The starting design is a nanobody that rests against the helices of an HPt domain-containing protein from Gammaproteobacteria, mainly through its CDR2 loop.

Starting nanobody: QVQLVESGGGLVQPGRSLRLSCAASGYTIPGKEAAWYRQAPGKQRELVASIFFFDNTDYADSVKGRFTISRDNGKNTVYLQMNSLKPEDTAVYYCNVGRNRYWGQGTQVTVSS

Target: MRTFDLTAALGDRANQPEISRLLVAQLMTSNNEDTRKLRRAQEREQTQELNELAHRLAGMASLIHAHAVERACHQLEIACGESSVRKLADAVDDLVTALGELQCELHDWMTMTAPQGTAKS

Co-folded model of the target and the binder:
Amino acid sequence: MRTFDLTAALGDRANQPEISRLLVAQLMTSNNEDTRKLRRAQEREQTQELNELAHRLAGMASLIHAHAVERACHQLEIACGESSVRKLADAVDDLVTALGELQCELHDWMTMTAPQGTAKS
Amino acid sequence: QVQLVESGGGLVQPGRSLRLSCAASGYTIPGKEAAWYRQAPGKQRELVASIFFFDNTDYADSVKGRFTISRDNGKNTVYLQMNSLKPEDTAVYYCNVGRNRYWGQGTQVTVSS
């Protein structure tokens, strides 16, 4: 069972592999960049930037029903508002973990849906 | 039990290259976060390079363009290729995995005439 739903984001266009593959490629690229930004913001103790990243990532996660990422984003937003150093660090770690799991599933989806070779001649 | 073994450090002249290796046992590197840190005498440990799931990498500004983090999933090993070395790169280099939980013993890199 996948942890994301492309039909939720694309509707009927999810049946078009080219469009679905473009979306997944864009998500993988964006999520990789946001993972880097989360760790940089954590290292620099930039709580407001962490909150903004969490909000943006929650929007993406909601669009594709990536519920684990969405929940982790929500917890990070809460931790940003509470000014707890320990809760903030734990929330960032949980979000990065959830993103990593999503990225693995997106990658597996890309591999499974890759065009077959043209061995027929 | 997690063990990390760093190797590849040494004494080199400025402008030369070194490749550091970090072999892991008891911890699976593929698909997970790993990093290289360094600590010069009297300074705080600083992040040098990170590798996340797949080929997602990030670098400190001071090493960007000169250092490359990579991994070999078949060997459960993380690498740091260090090119165009400068005296200010002199430090003990540490491999880190498990969200700062597991650290290697460190390998000395000295860049000096």
């Amino acid at each position: 069972m996948r942890t994301f739903d492309l039909t939720a984001a694309l509707g009927d266009r999810a049946n078009q592999p080219e469009i679905s593959r473009l979306l997944v490629a864009q998500l993988m690229t964006s999520n990789n960049e946001d993972t880097r930004k989360l760790r940089r913001a954590q290292e620099r103790e930039q709580t407001q930037e962490l909150n903004e990243l969490a909000h943006r990532l929650a929007g993406m996660a909601s669009l594709i029903h990536a519920h684990a990422v969405e929940r982790a984003c929500h917890q990070l937003e809460i931790a940003c508002g509470e000014s707890s150093v320990r809760k903030l660090a734990d929330a960032v770690d949980d979000l990065v973990t959830a993103l990593g799991e999503l990225q693995c599933e997106l990658h597996d989806w890309m591999t499974m849906t890759a065009p077959q070779g043209t061995a027929k001649s | 039990q997690v063990q990390l073994v760093e190797s590849g450090g040494g004494l080199v002249q400025p402008g030369r290259s070194l490749r550091l290796s970090c072999a892991a046992s008891g911890y699976t590197i593929p698909g997970k976060e790993a990093a290289w840190y360094r600590q010069a005498p009297g300074k705080q440990r600083e992040l040098v390079a990170s590798i996340f799931f797949f080929d997602n990498t990030d670098y400190a500004d001071s090493v960007k363009g000169r250092f490359t983090i990579s991994r070999d999933n078949g060997k459960n090993t993380v690498y740091l290729q260090m090119n165009s070395l400068k005296p200010e790169d002199t430090a003990v280099y540490y491999c880190n995995v498990g969200r700062n939980r597991y650290w290697g013993q460190g390998t000395q890199v000295t860049v000096s005439s």

Numbering runs sequentially along each chain, not by an antibody scheme. In CDR2, Phe52, Phe53 and Phe54 pack on the target, Asn56 hydrogen-bonds to it, and Asp58 forms a salt bridge. CDR1's Glu33 also forms a salt bridge, framework Tyr37 hydrogen-bonds to target Glu43, and CDR3's Arg99 lies near target Asp93.

Nothing here is measured in a lab: the structures are predicted, and each effect is judged from the modelled interface. Every substitution is in the nanobody, and each mutant is made from and compared with the template, the best design so far.

## Mutant 1

Glu33 pairs with target Arg39, Phe52 packs on target Thr35, Arg36 and Arg39, and Phe54 on target Gln103, Cys104 and His107. What do E33Q, F52L and F54S do together?

Predicted affinity is far lower, and no reliable pose emerges. Losing a charge and both rings probably removes too much, though their shares cannot be separated.

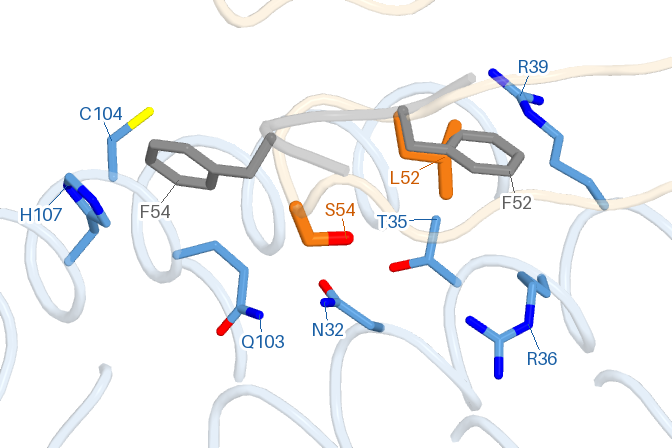
F52L and F54S overlaid on the template's pose near target Arg39 and His107, with old side chains gray, new ones orange and target residues blue. Each close-up shows one of several predicted models, with close polar atoms joined by dashes; a bond that most other predictions lack is treated as absent in the text.

## Mutant 2

Phe53 packs on target Thr35, Leu99, Gly100 and Gln103, while Arg99 touches target Asp93 but sits near the like-charged target Arg39. How does F53Y fare with F54W and R99K?

It scores below the template, with an uncertain placement. The larger rings may fit poorly against the helices.

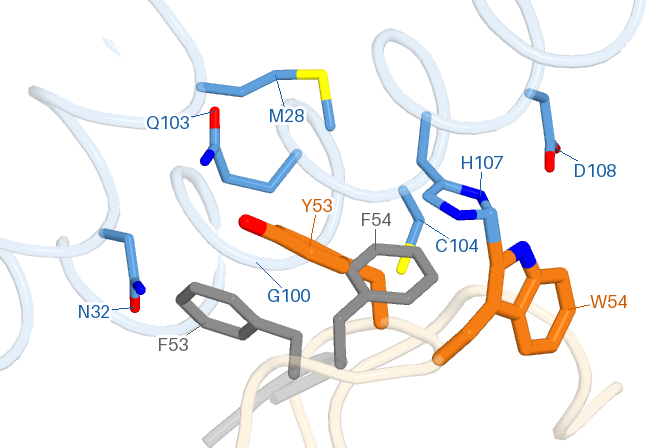
F53Y and F54W near target Gly100, Gln103 and His107.

## Mutant 3

What if F52H, F54T and R99H replace the rings lying on target Arg39 and His107, and the arginine beside target Asp93?

The mutant is predicted to bind far more weakly and finds no convincing pose. Smaller, more polar side chains at 52 and 54 plausibly bury less surface.

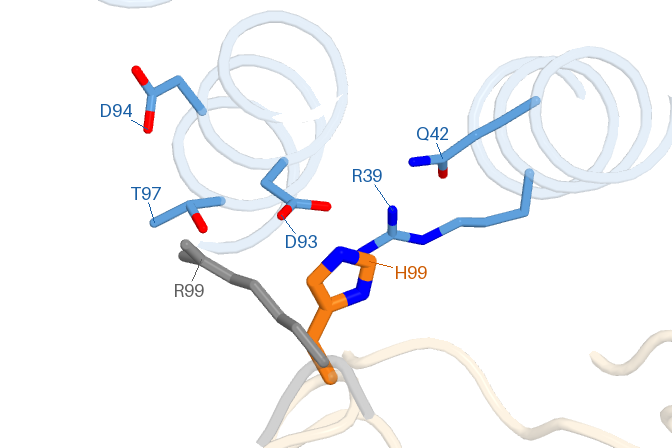
R99H overlaid on the template's pose near target Arg39 and Asp93.

## Mutant 4

Asp58 packs on target Arg36 and forms a salt bridge with target Arg40. What follows from D58T, combined with F54L by target His107 and R99W by target Asp93?

The set is predicted to be damaging, and its pose is unreliable. Threonine cannot keep the salt bridge, a possible cause, but no substitution is isolated.

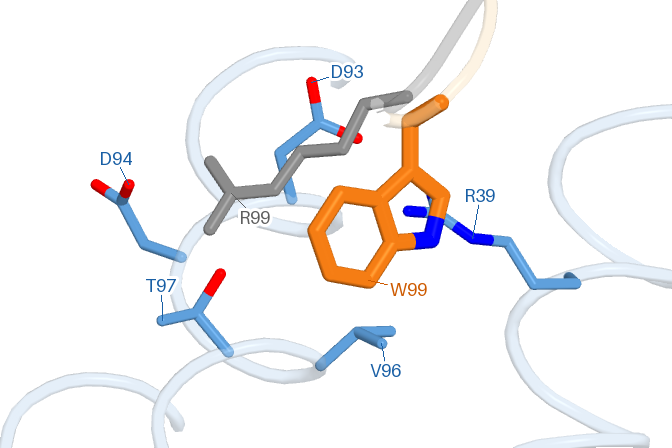
R99W overlaid on the template's pose near target Arg39 and Asp93.

## Mutant 5

Phe52 and Phe53 both touch target Thr35, whereas Gly98 in CDR3 has no steady contact. How do F52Y, F53P and G98R compare?

The mutant scores above the template and replaces it. Tyr52 packs on target Thr35, Arg39 and now Val96, leaving Arg36. Pro53 only grazes target Gly100, and Arg98 finds no lasting partner. Proline may stiffen the loop usefully, but the contacts alone do not explain the gain.

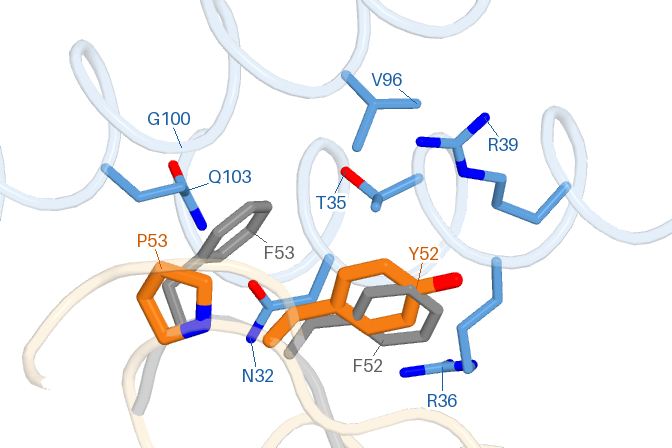
F52Y and F53P near target Thr35, Arg39, Val96 and Gly100.

## Mutant 6

Glu33 pairs with target Arg39 but also lies near target Asp93. What happens when E33D shortens it, while Y52F and P53F restore the original rings by target Val96 and Gly100?

Predicted affinity is lower. Asp33 keeps the salt bridge, Phe52 trades target Val96 for Arg36, and Phe53 packs on target Gly100. The ring at 52 may sit better with proline next door.

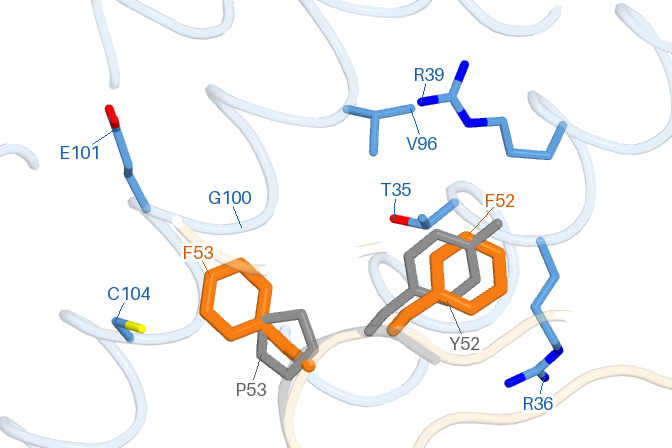
Y52F and P53F near target Arg36, Val96 and Gly100.

## Mutant 7

Phe54 still covers target Gln103, Cys104 and His107, Asp58 pairs with target Arg40, and Arg101 has no steady contact. What is the effect of F54N, D58E and R101T?

The mutant scores far below the template, without a dependable pose. Glutamate preserves the charge, so the polar residue at 54 is a suspect, although the longer acid could also misfit.

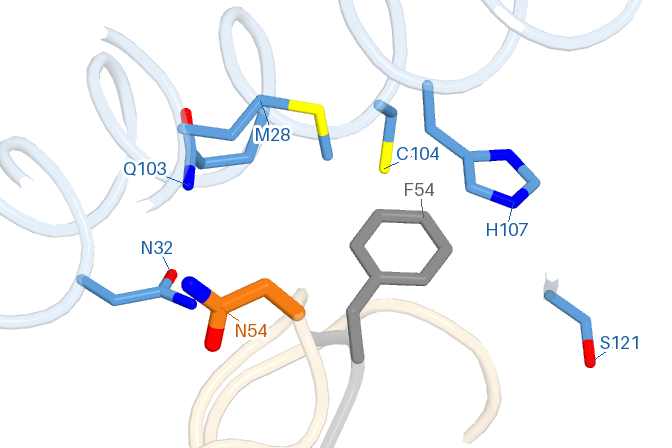
F54N overlaid on the template's pose near target Gln103, Cys104 and His107.

## Mutant 8

Gly31 in CDR1 brushes target Cys104, Tyr52 lies across target Thr35, Arg39 and Val96, and Arg99 just reaches target Asp93. How do G31A, Y52V and R99K fare?

They are predicted to be highly damaging, and placement becomes uncertain. Valine is probably too short to cover the ring's patch.

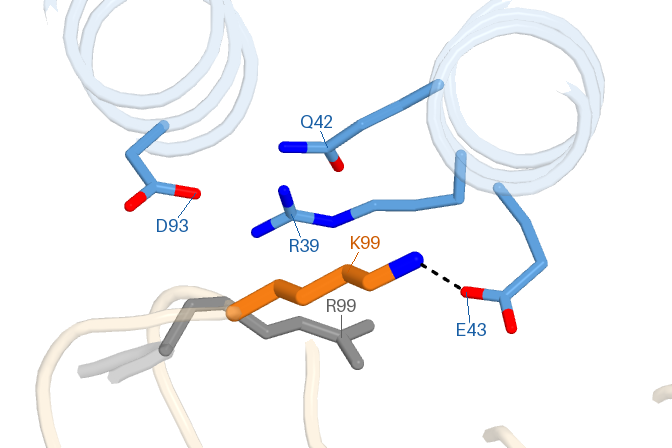
R99K near target Arg39 and Asp93.

## Mutant 9

Pro53 grazes target Gly100, and Asn56 hydrogen-bonds to target Arg36 and the backbone of target Asn32. What do P53S and N56L bring?

The mutant is predicted to bind more weakly. Ser53 hydrogen-bonds to target Asn32, and Leu56 packs on target Asn32 and Arg36. Binder Glu33 and Phe54 gain packing, but Tyr52 loses target Arg39 and framework Leu47 loses target Glu43. Without proline, the loop may settle less favorably.

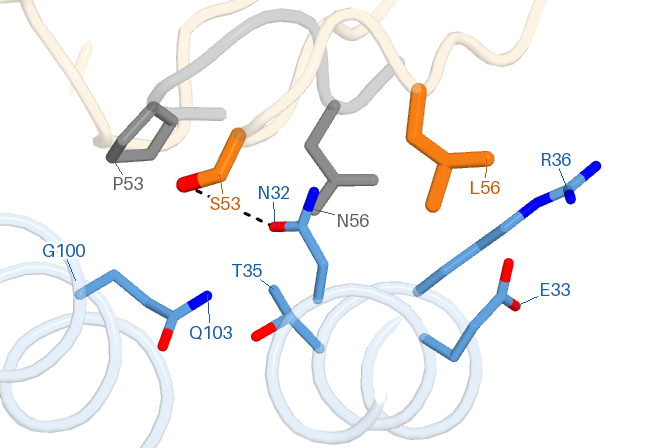
P53S and N56L near target Asn32, Thr35 and Arg36.

## Mutant 10

Asn56 bonds to target Asn32 and Arg36, Thr57 lightly touches that arginine, and Arg101 lacks a steady partner. Where do N56D, T57I and R101Y lead?

Predicted affinity is much lower, with no trustworthy pose. Aspartate cannot donate a hydrogen bond to the target backbone, and its charge may be costly to bury.

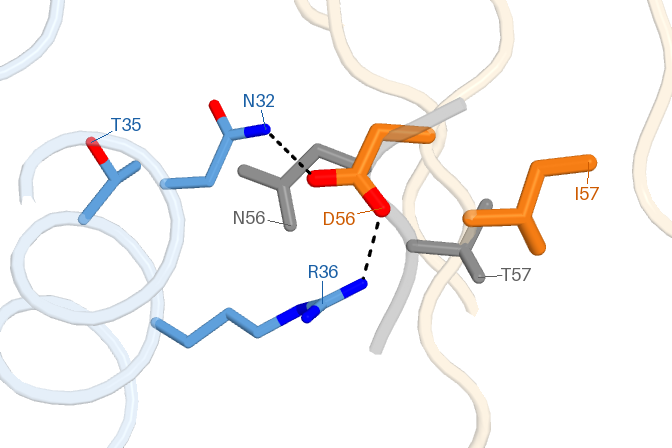
N56D and T57I near target Asn32 and Arg36.

## Mutant 11

Tyr52 packs on target Thr35, Arg39 and Val96, and Asp58 pairs with target Arg40. What is the result of Y52H with D58S?

The pair scores far below the template and cannot be placed reliably. A smaller, polar ring and a missing salt bridge could each contribute.

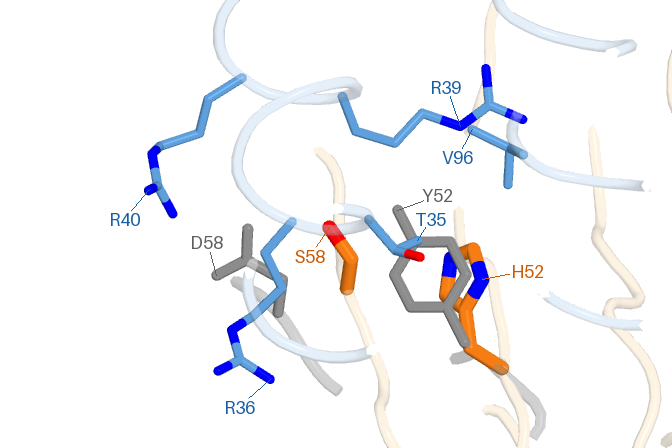
Y52H and D58S near target Arg39, Arg40 and Val96.

## Mutant 12

Pro53 skims target Gly100, Phe54 covers target Gln103, Cys104 and His107, and Asp55 has no steady contact. How do P53F, F54Q and D55S compare?

Predicted affinity is lower, and the pose shifts. Phe53 packs broadly, including on target Thr35 and Leu99, but Gln54 keeps only target His107, and Ser55 stays unengaged. Binder Arg98 and Arg101 gain salt bridges with target Asp94, while Tyr52 loses target Arg39 and Asn56 loses its hydrogen bonds. The new contacts apparently fail to offset the disturbed CDR2.

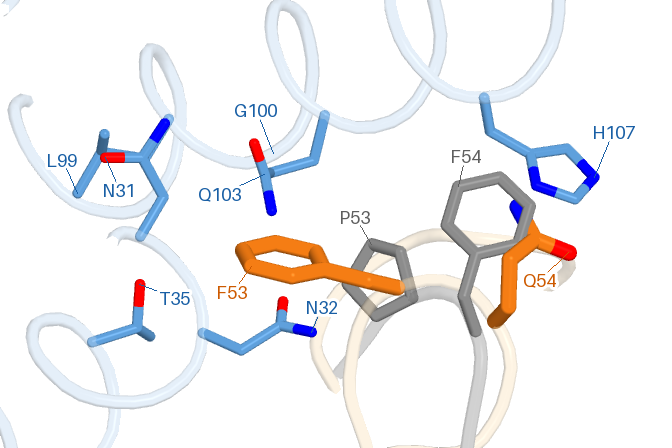
P53F and F54Q near target Thr35, Gln103 and His107.

## Mutant 13

Phe54 lies on target Gln103, Cys104 and His107, and Asn56 bonds to target Asn32 and Arg36. What happens with F54L and N56L together?

The mutant is predicted to bind far more tightly and becomes the template. Leu54 keeps the ring's partners, and Leu56 packs on target Asn32, Thr35 and Arg36. Pro53 now rests on target Gly100, and Thr57 gains a backbone hydrogen bond to target Arg36.

Leucines may let the loop nestle closer, since even polar residues offer carbon atoms to pack against. Each appeared in a lower-scoring mutant (4 and 9), so the benefit may require both, or Pro53 and Asp58 alongside.

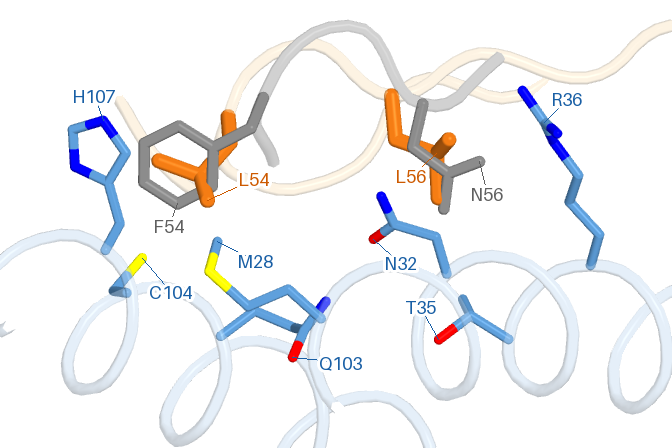
F54L and N56L near target Asn32, Arg36, Gln103 and His107.

## Mutant 14

Pro30 in CDR1 and Arg98 have no steady contacts, while Tyr52 packs on target Thr35, Arg39 and Val96. What do P30S, Y52F and R98H do?

They are predicted to be advantageous, and all carry into the new template. Phe52 keeps the same partners, suggesting that the hydroxyl is dispensable. Ser30 remains unengaged and His98 only brushes target Asp93, so the contacts leave the gain unexplained.

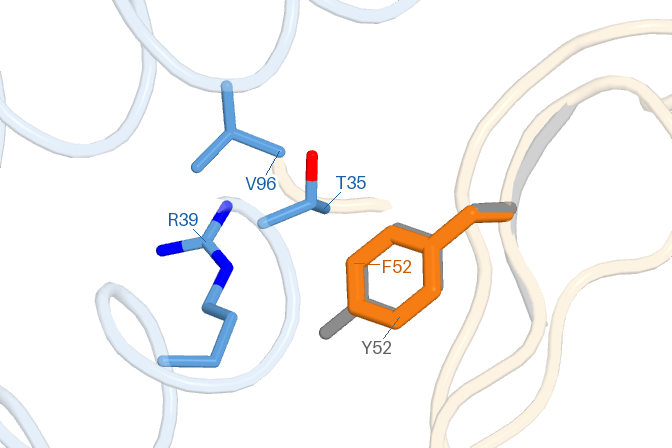
Y52F near target Thr35, Arg39 and Val96.

## Mutant 15

Leu54 packs around target Cys104, Asp58 pairs with target Arg40, and Asn100 in CDR3 hydrogen-bonds to target Asp90. How do L54V, D58G and N100F fare?

The mutant scores far below the template, and its pose is doubtful. Shorter reach at 54 and the loss of both polar interactions are plausible causes.

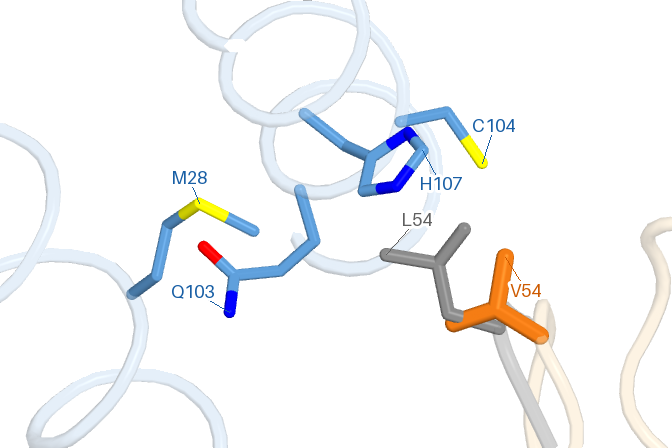
L54V overlaid on the template's pose near target Gln103, Cys104 and His107.

## Mutant 16

Phe52 spans target Thr35, Arg39 and Val96, Pro53 rests on target Gly100, and Asp58 pairs with target Arg40. What follows from F52E, P53N and D58Q?

Predicted affinity is far lower, with no settled pose. Glutamate might pair with target Arg39, but probably cannot make up for the lost ring, proline and salt bridge.

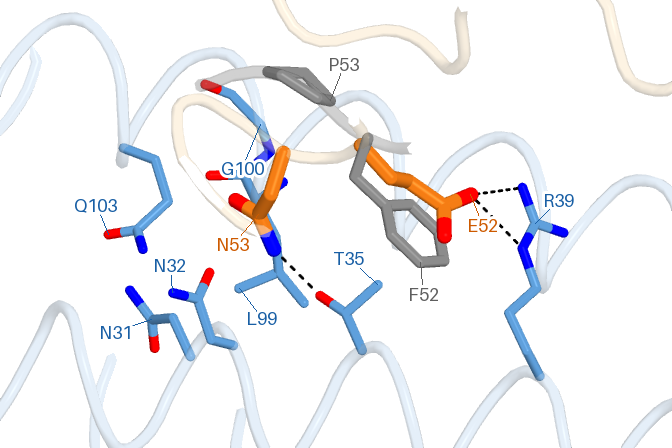
F52E and P53N near target Thr35, Arg39 and Gly100.

## What this target wants

The best design overall is mutant 14, which scores far above the start and has a confidently modelled interface. Its net substitutions are P30S, F53P, F54L, N56L and G98H.

Final nanobody: QVQLVESGGGLVQPGRSLRLSCAASGYTISGKEAAWYRQAPGKQRELVASIFPLDLTDYADSVKGRFTISRDNGKNTVYLQMNSLKPEDTAVYYCNVHRNRYWGQGTQVTVSS

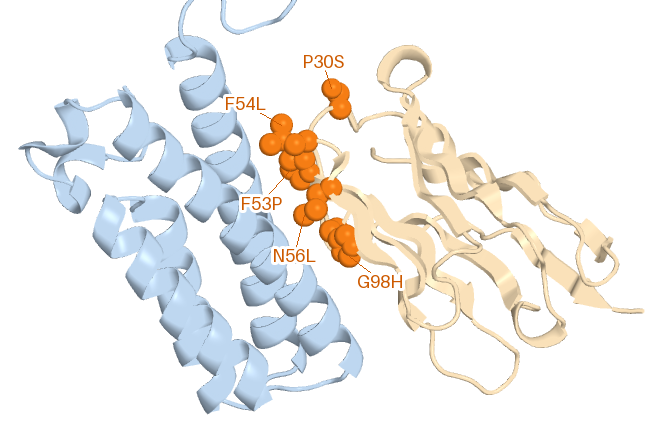
The final complex, with the target pale blue, the binder pale orange and side chains that differ from the start as orange spheres.

The predictions favor a CDR2 that packs closely on the helices: phenylalanine or tyrosine at 52 against target Thr35, Arg39 and Val96, proline at 53 over target Gly100, leucine at 54 on target Gln103, Cys104 and His107, and leucine at 56 on target Asn32, Thr35 and Arg36.

Around this patch, they favor keeping binder Glu33 and Asp58 opposite target Arg39 and Arg40. Further hydrogen bonds join binder Leu47, Thr57 and Asn100 to target Glu43, Arg36 and Asp90, respectively.

They disfavor small or polar replacements at 52 and 54, giving up Pro53, and replacing Asp58. Since substitutions always came in groups, these preferences are inferred from combinations.